The target is a nuclear transport factor 2 family protein from Alphaproteobacteria.

Target sequence: MKFGTSLALAAVLFSNIAIAQDESSRRTLPPMPEIAAPVVAQGMDANTKRVADHAWSLFVRAWGTGEWEPFLALTTDDFQFHFPQGDFAGLHEGPDGKKQLMAWARYHQQAGDRIRSVLERATYGGDTAVFESAAESIPAGFYRNYEVIIFKVRGDRISALREYWNVLEPGADATGN

Starting minibinder sequence: MSILERVKTMTNEEVVDAIIREAGRNVTPEQAAYLREMYRMQKTAGGGLPVEQVFVLLLRYVRRHYR

Backbone model:
Amino acid sequence: MKFGTSLALAAVLFSNIAIAQDESSRRTLPPMPEIAAPVVAQGMDANTKRVADHAWSLFVRAWGTGEWEPFLALTTDDFQFHFPQGDFAGLHEGPDGKKQLMAWARYHQQAGDRIRSVLERATYGGDTAVFESAAESIPAGFYRNYEVIIFKVRGDRISALREYWNVLEPGADATGN
Amino acid sequence: MSILERVKTMTNEEVVDAIIREAGRNVTPEQAAYLREMYRMQKTAGGGLPVEQVFVLLLRYVRRHYR
């Protein structure tokens, strides 16, 4: 063993190890996904806008009225359902994706949950539509967010739903009165 | 173990009771019922939130809006 010179190296290595472990212990989140290259949508398919706008209107109606069946009927049988967090978190695909979407929608329907949405921006590219909206519970005061809702279109139906959201403190925001 | 870790294993009612206790505010039975529904919706509405985020959110809400 080479401890004369190694003692100085060992002290440096131990310091680096302690720093590395300290950095590692501050990172409690799972690792970032590896994405080789981003997907960049170009142009817009006119069918995409038509189907996605219809899906958006049914989605808003479903939240406002609890009538989820029309929205669910517009979804494909193999469906990609992706929420980043919550009780339905995960990337759910194929028949399981549809099953989880239906379970999520039925949960809210059975709970009597109602939400009013205000569309702020719709953006289209390729087979994809992105809807940015503000949402508020009915009655007001229980839930608010800003959200990004993403549909993919295949044929005359939507084949995917992905959503990102934050949550606003109830009763405390700039849309309030 | 921190309160944020402990709430991960609590029932919904236990979490709301912990929020009320930690806030140090007067909370009437009607306000407590309101907070329970708010908690439920914050946990599940749309895509839902992790319990520790809802805990912090509602703790801030109670401290801000109740006496």

Every structure and binding outcome here is a computed prediction, and nothing has been measured.

## Step 1: p.Gly47Ala

The binder's Gly47 sits in the loop between helices 3 and 4, brushing target residues that include Gln85, Gly86 and Trp165. Predicted affinity for p.Gly47Ala comes back flat, so the starting design remains the parent sequence.

Alanine also makes only glancing contact. Elsewhere, the binder gains hydrogen bonds to target Ala111 and Asp113 but loses polar contacts with Asp87, Trp104 and His108, a trade that may even out.

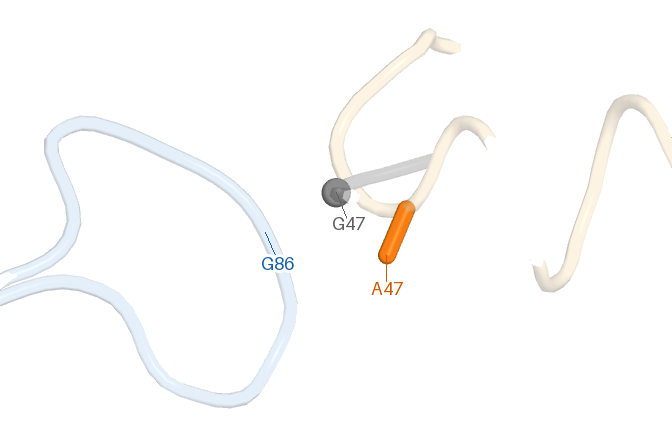
The p.Gly47Ala change near target Gly86, with the old binder overlaid on the new pose, the old residue in gray, the new in orange and the target in blue. Dashes in these pictures mark polar contacts in a single prediction; the text goes by what most predictions agree on, which may be fewer bonds.

## Step 2: p.Pro29Asp

Pro29, in binder helix 3, has no consistent contact with the target. The p.Pro29Asp variant is predicted to bind on par with the parent sequence and is set aside. Its placement on the target is uncertain, so contacts offer no explanation.

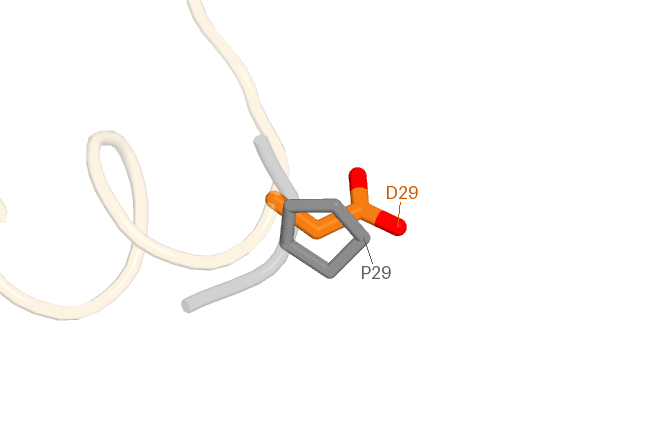
The p.Pro29Asp change, with no target residue near enough to show.

## Step 3: p.Arg64Gln

Arg64, in binder helix 4, forms a salt bridge with target Glu169. If the binder carries p.Arg64Gln, it is expected to bind about as strongly, and the parent sequence stays. Neutral glutamine cannot form that bridge, which hints that the charge is dispensable, though the variant has no reliable pose.

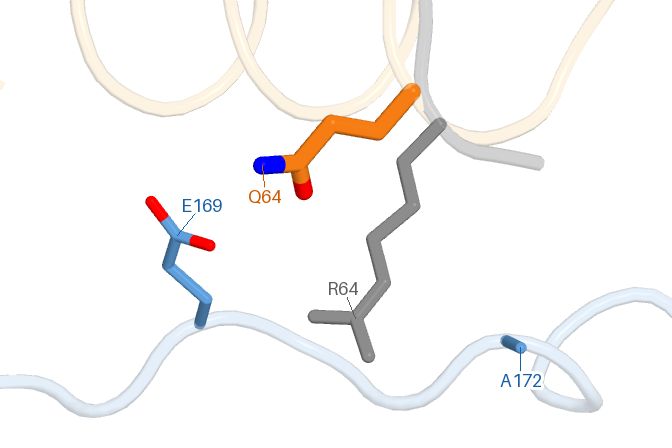
The p.Arg64Gln change beside target Glu169 and Ala172.

## Step 4: p.Arg60Thr

One turn earlier in the same helix, Arg60 only grazes target Glu169. With p.Arg60Thr, predicted affinity holds level, and the change is not kept. Threonine's contacts cannot be assigned with confidence, but there may have been little to lose.

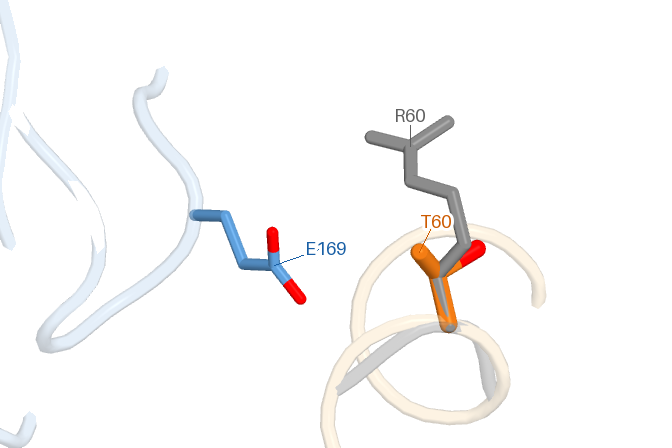
The p.Arg60Thr change, overlaid on the earlier pose near target Glu169.

## Step 5: p.Arg64Leu

This step swaps binder Arg64, the salt bridge partner of target Glu169, for a hydrophobic residue. Modelled binding of the p.Arg64Leu variant roughly matches that of the parent sequence, so arginine stays. The pose is again unsettled, but two uncharged replacements now suggest that the bridge adds little at this stage.

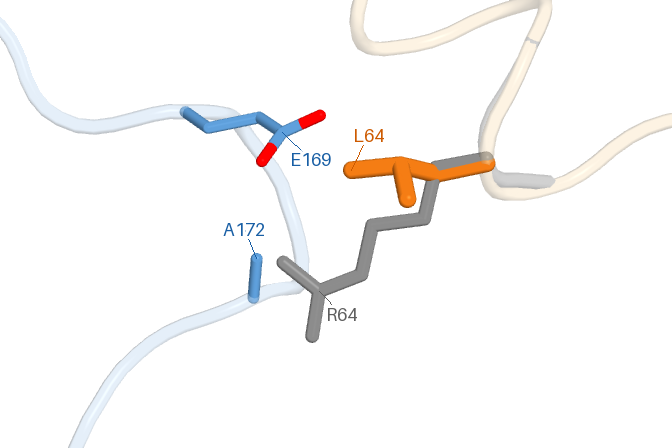
The p.Arg64Leu change, overlaid on the earlier pose near target Glu169 and Ala172.

## Step 6: p.Gln42His

Gln42, in binder helix 3, hydrogen bonds to the backbone of target Phe142 and rests against Tyr143. Given p.Gln42His, the binder is predicted to bind more strongly, and this becomes the parent sequence.

Histidine keeps both interactions, so the contacts alone do not explain the gain. Its flat ring may fit against the tyrosine better than a flexible glutamine while still offering a hydrogen bond.

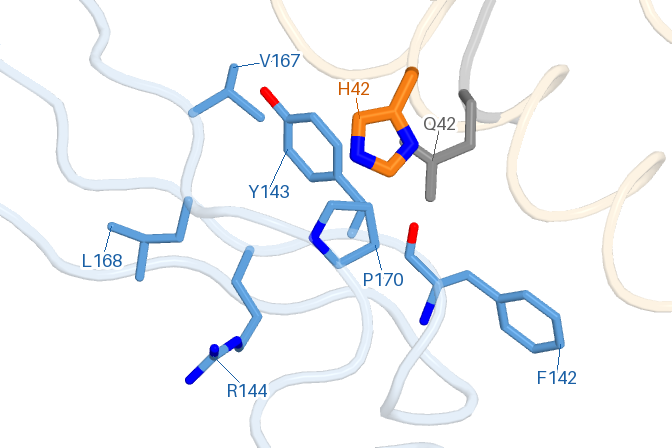
The p.Gln42His change among target residues including Phe142, Tyr143 and Pro170.

## Step 7: p.Tyr34Glu

Tyr34, also in binder helix 3, lies against target Phe142 and hydrogen bonds to the backbone of Gly141. The affinity prediction for p.Tyr34Glu is essentially unchanged, and the parent sequence stands.

Glutamate only skims target Phe142, which also loses its packing with binder Met41 and its hydrogen bond with binder His42. Why these losses cost so little is unclear.

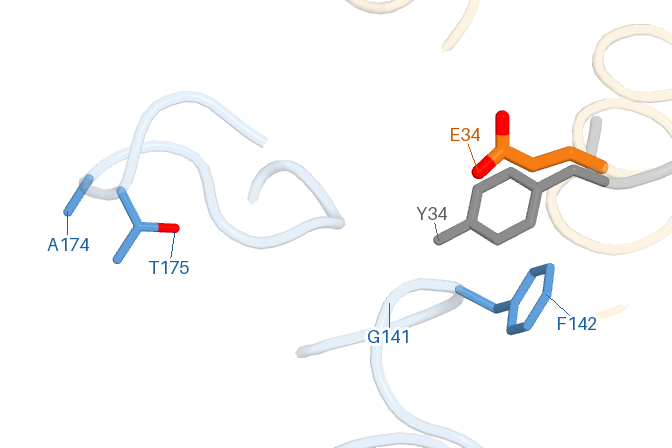
The p.Tyr34Glu change near target Gly141, Phe142, Ala174 and Thr175.

## Step 8: p.Gly46Glu

In the binder's loop, the backbone of Gly46 hydrogen bonds to target Trp104 and His108. The p.Gly46Glu variant is predicted to bind far more weakly than the parent sequence and is dropped.

No dependable pose emerges. A plausible reason is that glutamate brings a charge into largely aromatic surroundings, where shedding its water would be costly.

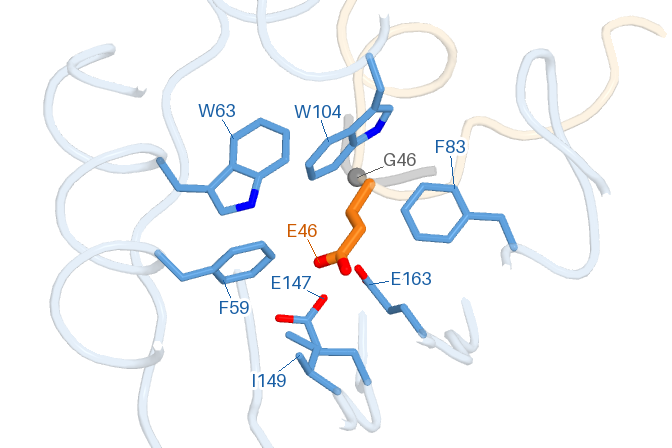
The p.Gly46Glu change, overlaid on the earlier pose among target residues including Trp63, Phe83, Trp104, Glu147 and Glu163.

## Step 9: p.Glu37Ala

Glu37, in binder helix 3, leans on target Phe142. If it is trimmed by p.Glu37Ala, the binder is expected to bind about as well, and the change is left behind.

Alanine still reaches Phe142, suggesting that this contact needs no carboxylate. Binder Met41 gains contact with target Ile115, and binder Ala45 a backbone hydrogen bond to target Tyr143, without evident benefit.

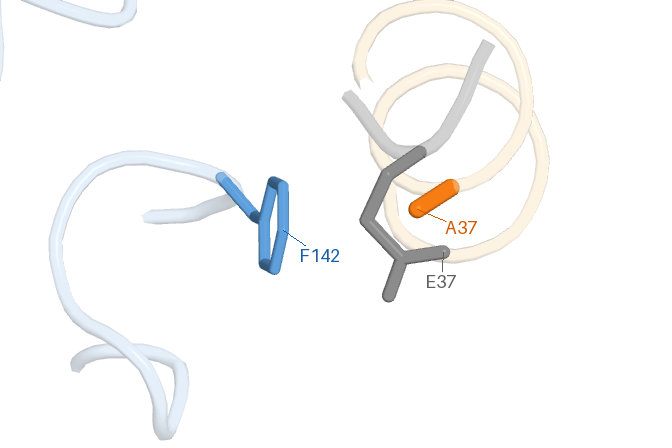
The p.Glu37Ala change beside target Phe142.

## Step 10: p.Leu58Lys

Leu58, in binder helix 4, makes only slight contact with target Pro170. Predicted affinity for p.Leu58Lys falls sharply, so leucine stays.

The variant cannot be placed reliably, and so slight a contact hardly explains the drop. Leucine may help hold the binder's own helices together, a job poorly suited to charged lysine.

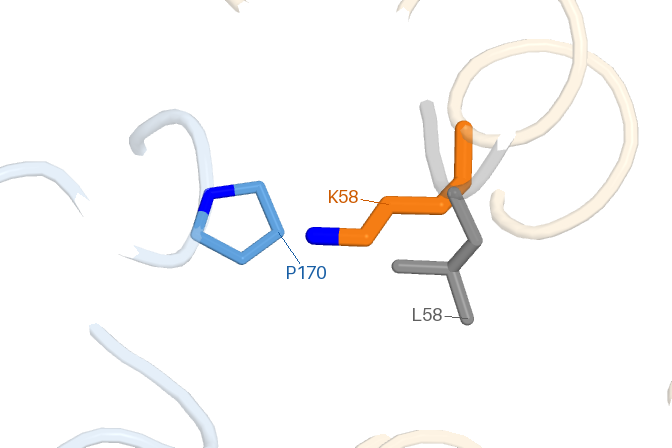
The p.Leu58Lys change, overlaid on the earlier pose near target Pro170.

## Step 11: p.Arg60Tyr

In the current parent sequence, binder Arg60 forms a salt bridge with target Glu169. Computed binding of the p.Arg60Tyr variant is comparable, and arginine is retained.

Tyrosine merely brushes target Lys2 and Glu169, and binder Pro50 loses its packing against target Gln85. As with threonine here, the result suggests that this position tolerates quite different side chains.

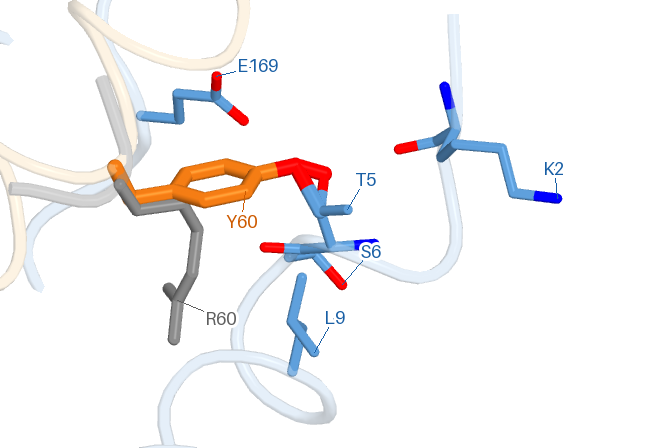
The p.Arg60Tyr change near target residues including Lys2, Leu9 and Glu169.

## Step 12: p.Gly46Phe

Binder Gly46, whose backbone bonds to target Trp104 and His108, now receives an aromatic side chain. With p.Gly46Phe, the binder is predicted to bind far more strongly, and it becomes the parent sequence.

Phe46 nestles among target Trp63, His108, Asp113, Ile115 and Tyr143, and its backbone hydrogen bonds to Trp165. The pose shifts, adding backbone hydrogen bonds from binder Ala45 to target His108 and from binder Gly47 to target Gln85 and Trp165. Binder His42, Lys43 and Thr44 give up polar contacts with target Phe142, Asp87 and His108, respectively.

The likely explanation is that the ring fills a largely hydrophobic pocket that glycine leaves empty and glutamate suits poorly.

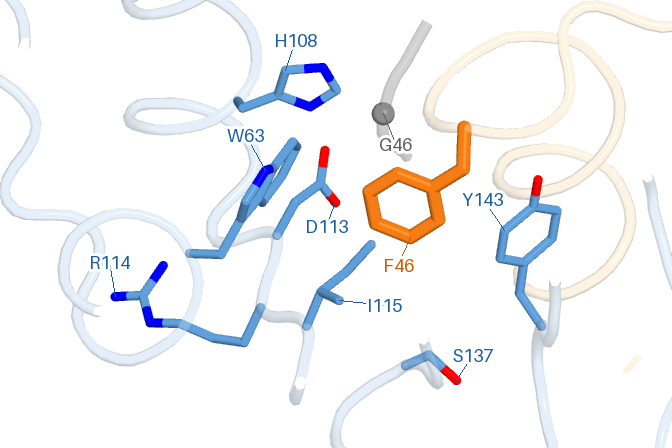
The p.Gly46Phe change among target residues including Trp63, His108, Asp113, Ile115 and Tyr143.

## Step 13: p.His42Ala

In the shifted pose, binder His42 still sits against target Tyr143. Predicted affinity for p.His42Ala is down by a wide margin, and histidine is kept.

The variant's pose is uncertain. Together with step 6, the result suggests that position 42 needs enough side chain to cover the tyrosine: glutamine serves, histidine does better and alanine falls short.

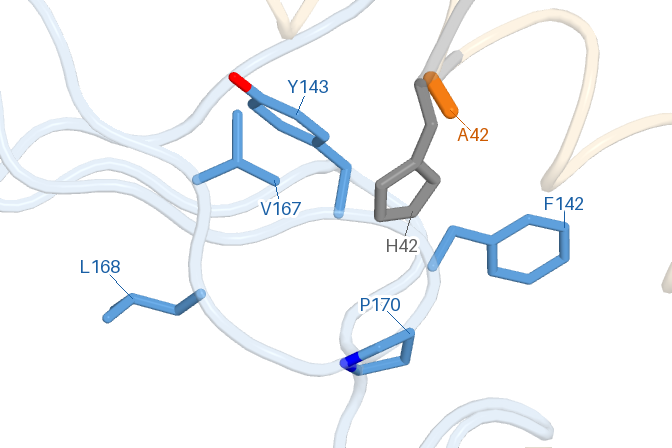
The p.His42Ala change, overlaid on the earlier pose near target residues including Phe142, Tyr143 and Pro170.

## Step 14: p.Gly47Phe

Binder Gly47 now hydrogen bonds through its backbone to target Gln85 and Trp165. The p.Gly47Phe variant has much weaker predicted binding than the parent sequence and is discarded.

It finds no convincing position on the target. Since alanine is tolerated in the starting design, the trouble may be bulk, with the ring crowding the target or distorting the loop.

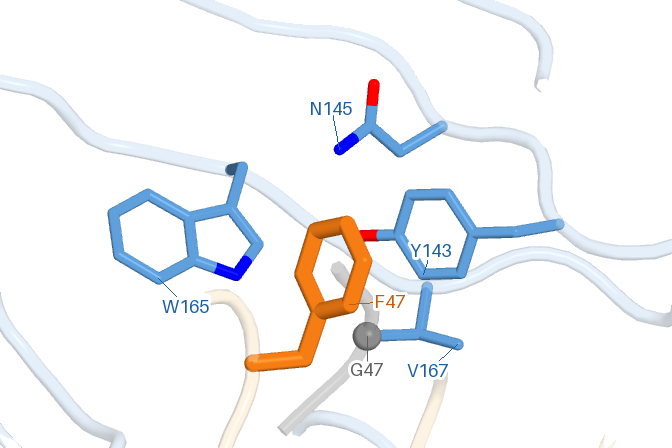
The p.Gly47Phe change near target Tyr143, Asn145, Trp165 and Val167.

## Step 15: p.Tyr34Glu

The change from step 7 returns, with binder Tyr34 now touching target Phe142 and Thr175. If this parent sequence takes p.Tyr34Glu, it is expected to bind more strongly, and the change is carried forward.

The pose shifts again, with Glu34 lying against target Phe142 and binder His42 gaining contact with target Pro170. That adjustment may explain the gain. Only p.Gly46Phe separates this parent sequence from the one in step 7, so the benefit appears to depend on Phe46.

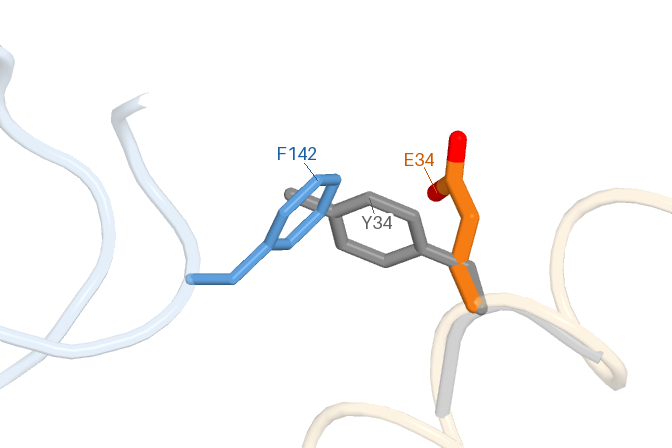
The p.Tyr34Glu change beside target Phe142, with the old binder overlaid on the new pose.

## The resulting design

The best design carries p.Tyr34Glu/p.Gln42His/p.Gly46Phe. It is predicted to bind far more strongly than the starting design, and its interface is modelled with confidence.

Final sequence: MSILERVKTMTNEEVVDAIIREAGRNVTPEQAAELREMYRMHKTAFGGLPVEQVFVLLLRYVRRHYR

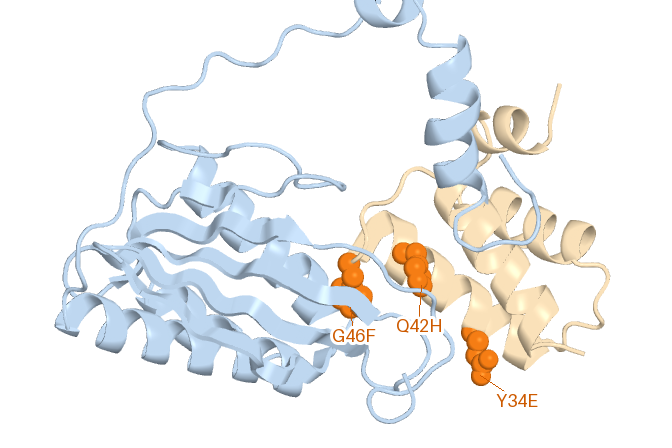
The final complex, with the target in pale blue, the binder in pale orange and the changed side chains as orange spheres.

## What this target wants from a binder

Above all, the predictions favor a hydrophobic ring at binder position 46, where phenylalanine reaches target Trp63, Ile115 and Tyr143. Small residues flank it, with Ala45 and Gly47 contributing backbone hydrogen bonds. Histidine is the best residue tried at 42, against target Tyr143 and Pro170, and glutamate is favored at 34 once Phe46 is present.

Binder Met38, Met41, Leu49, Leu57 and Tyr61 supply hydrophobic contact across target Phe142, Tyr143, Val167 and Pro170, and binder Arg40 pairs with target Asp113, though no step tests these positions. The binder's charges at 37, 60 and 64 appear individually optional in the designs where they are replaced.

The predictions argue against glutamate at binder position 46, a bulky ring at 47, trimming 42 to alanine and replacing Leu58 with lysine.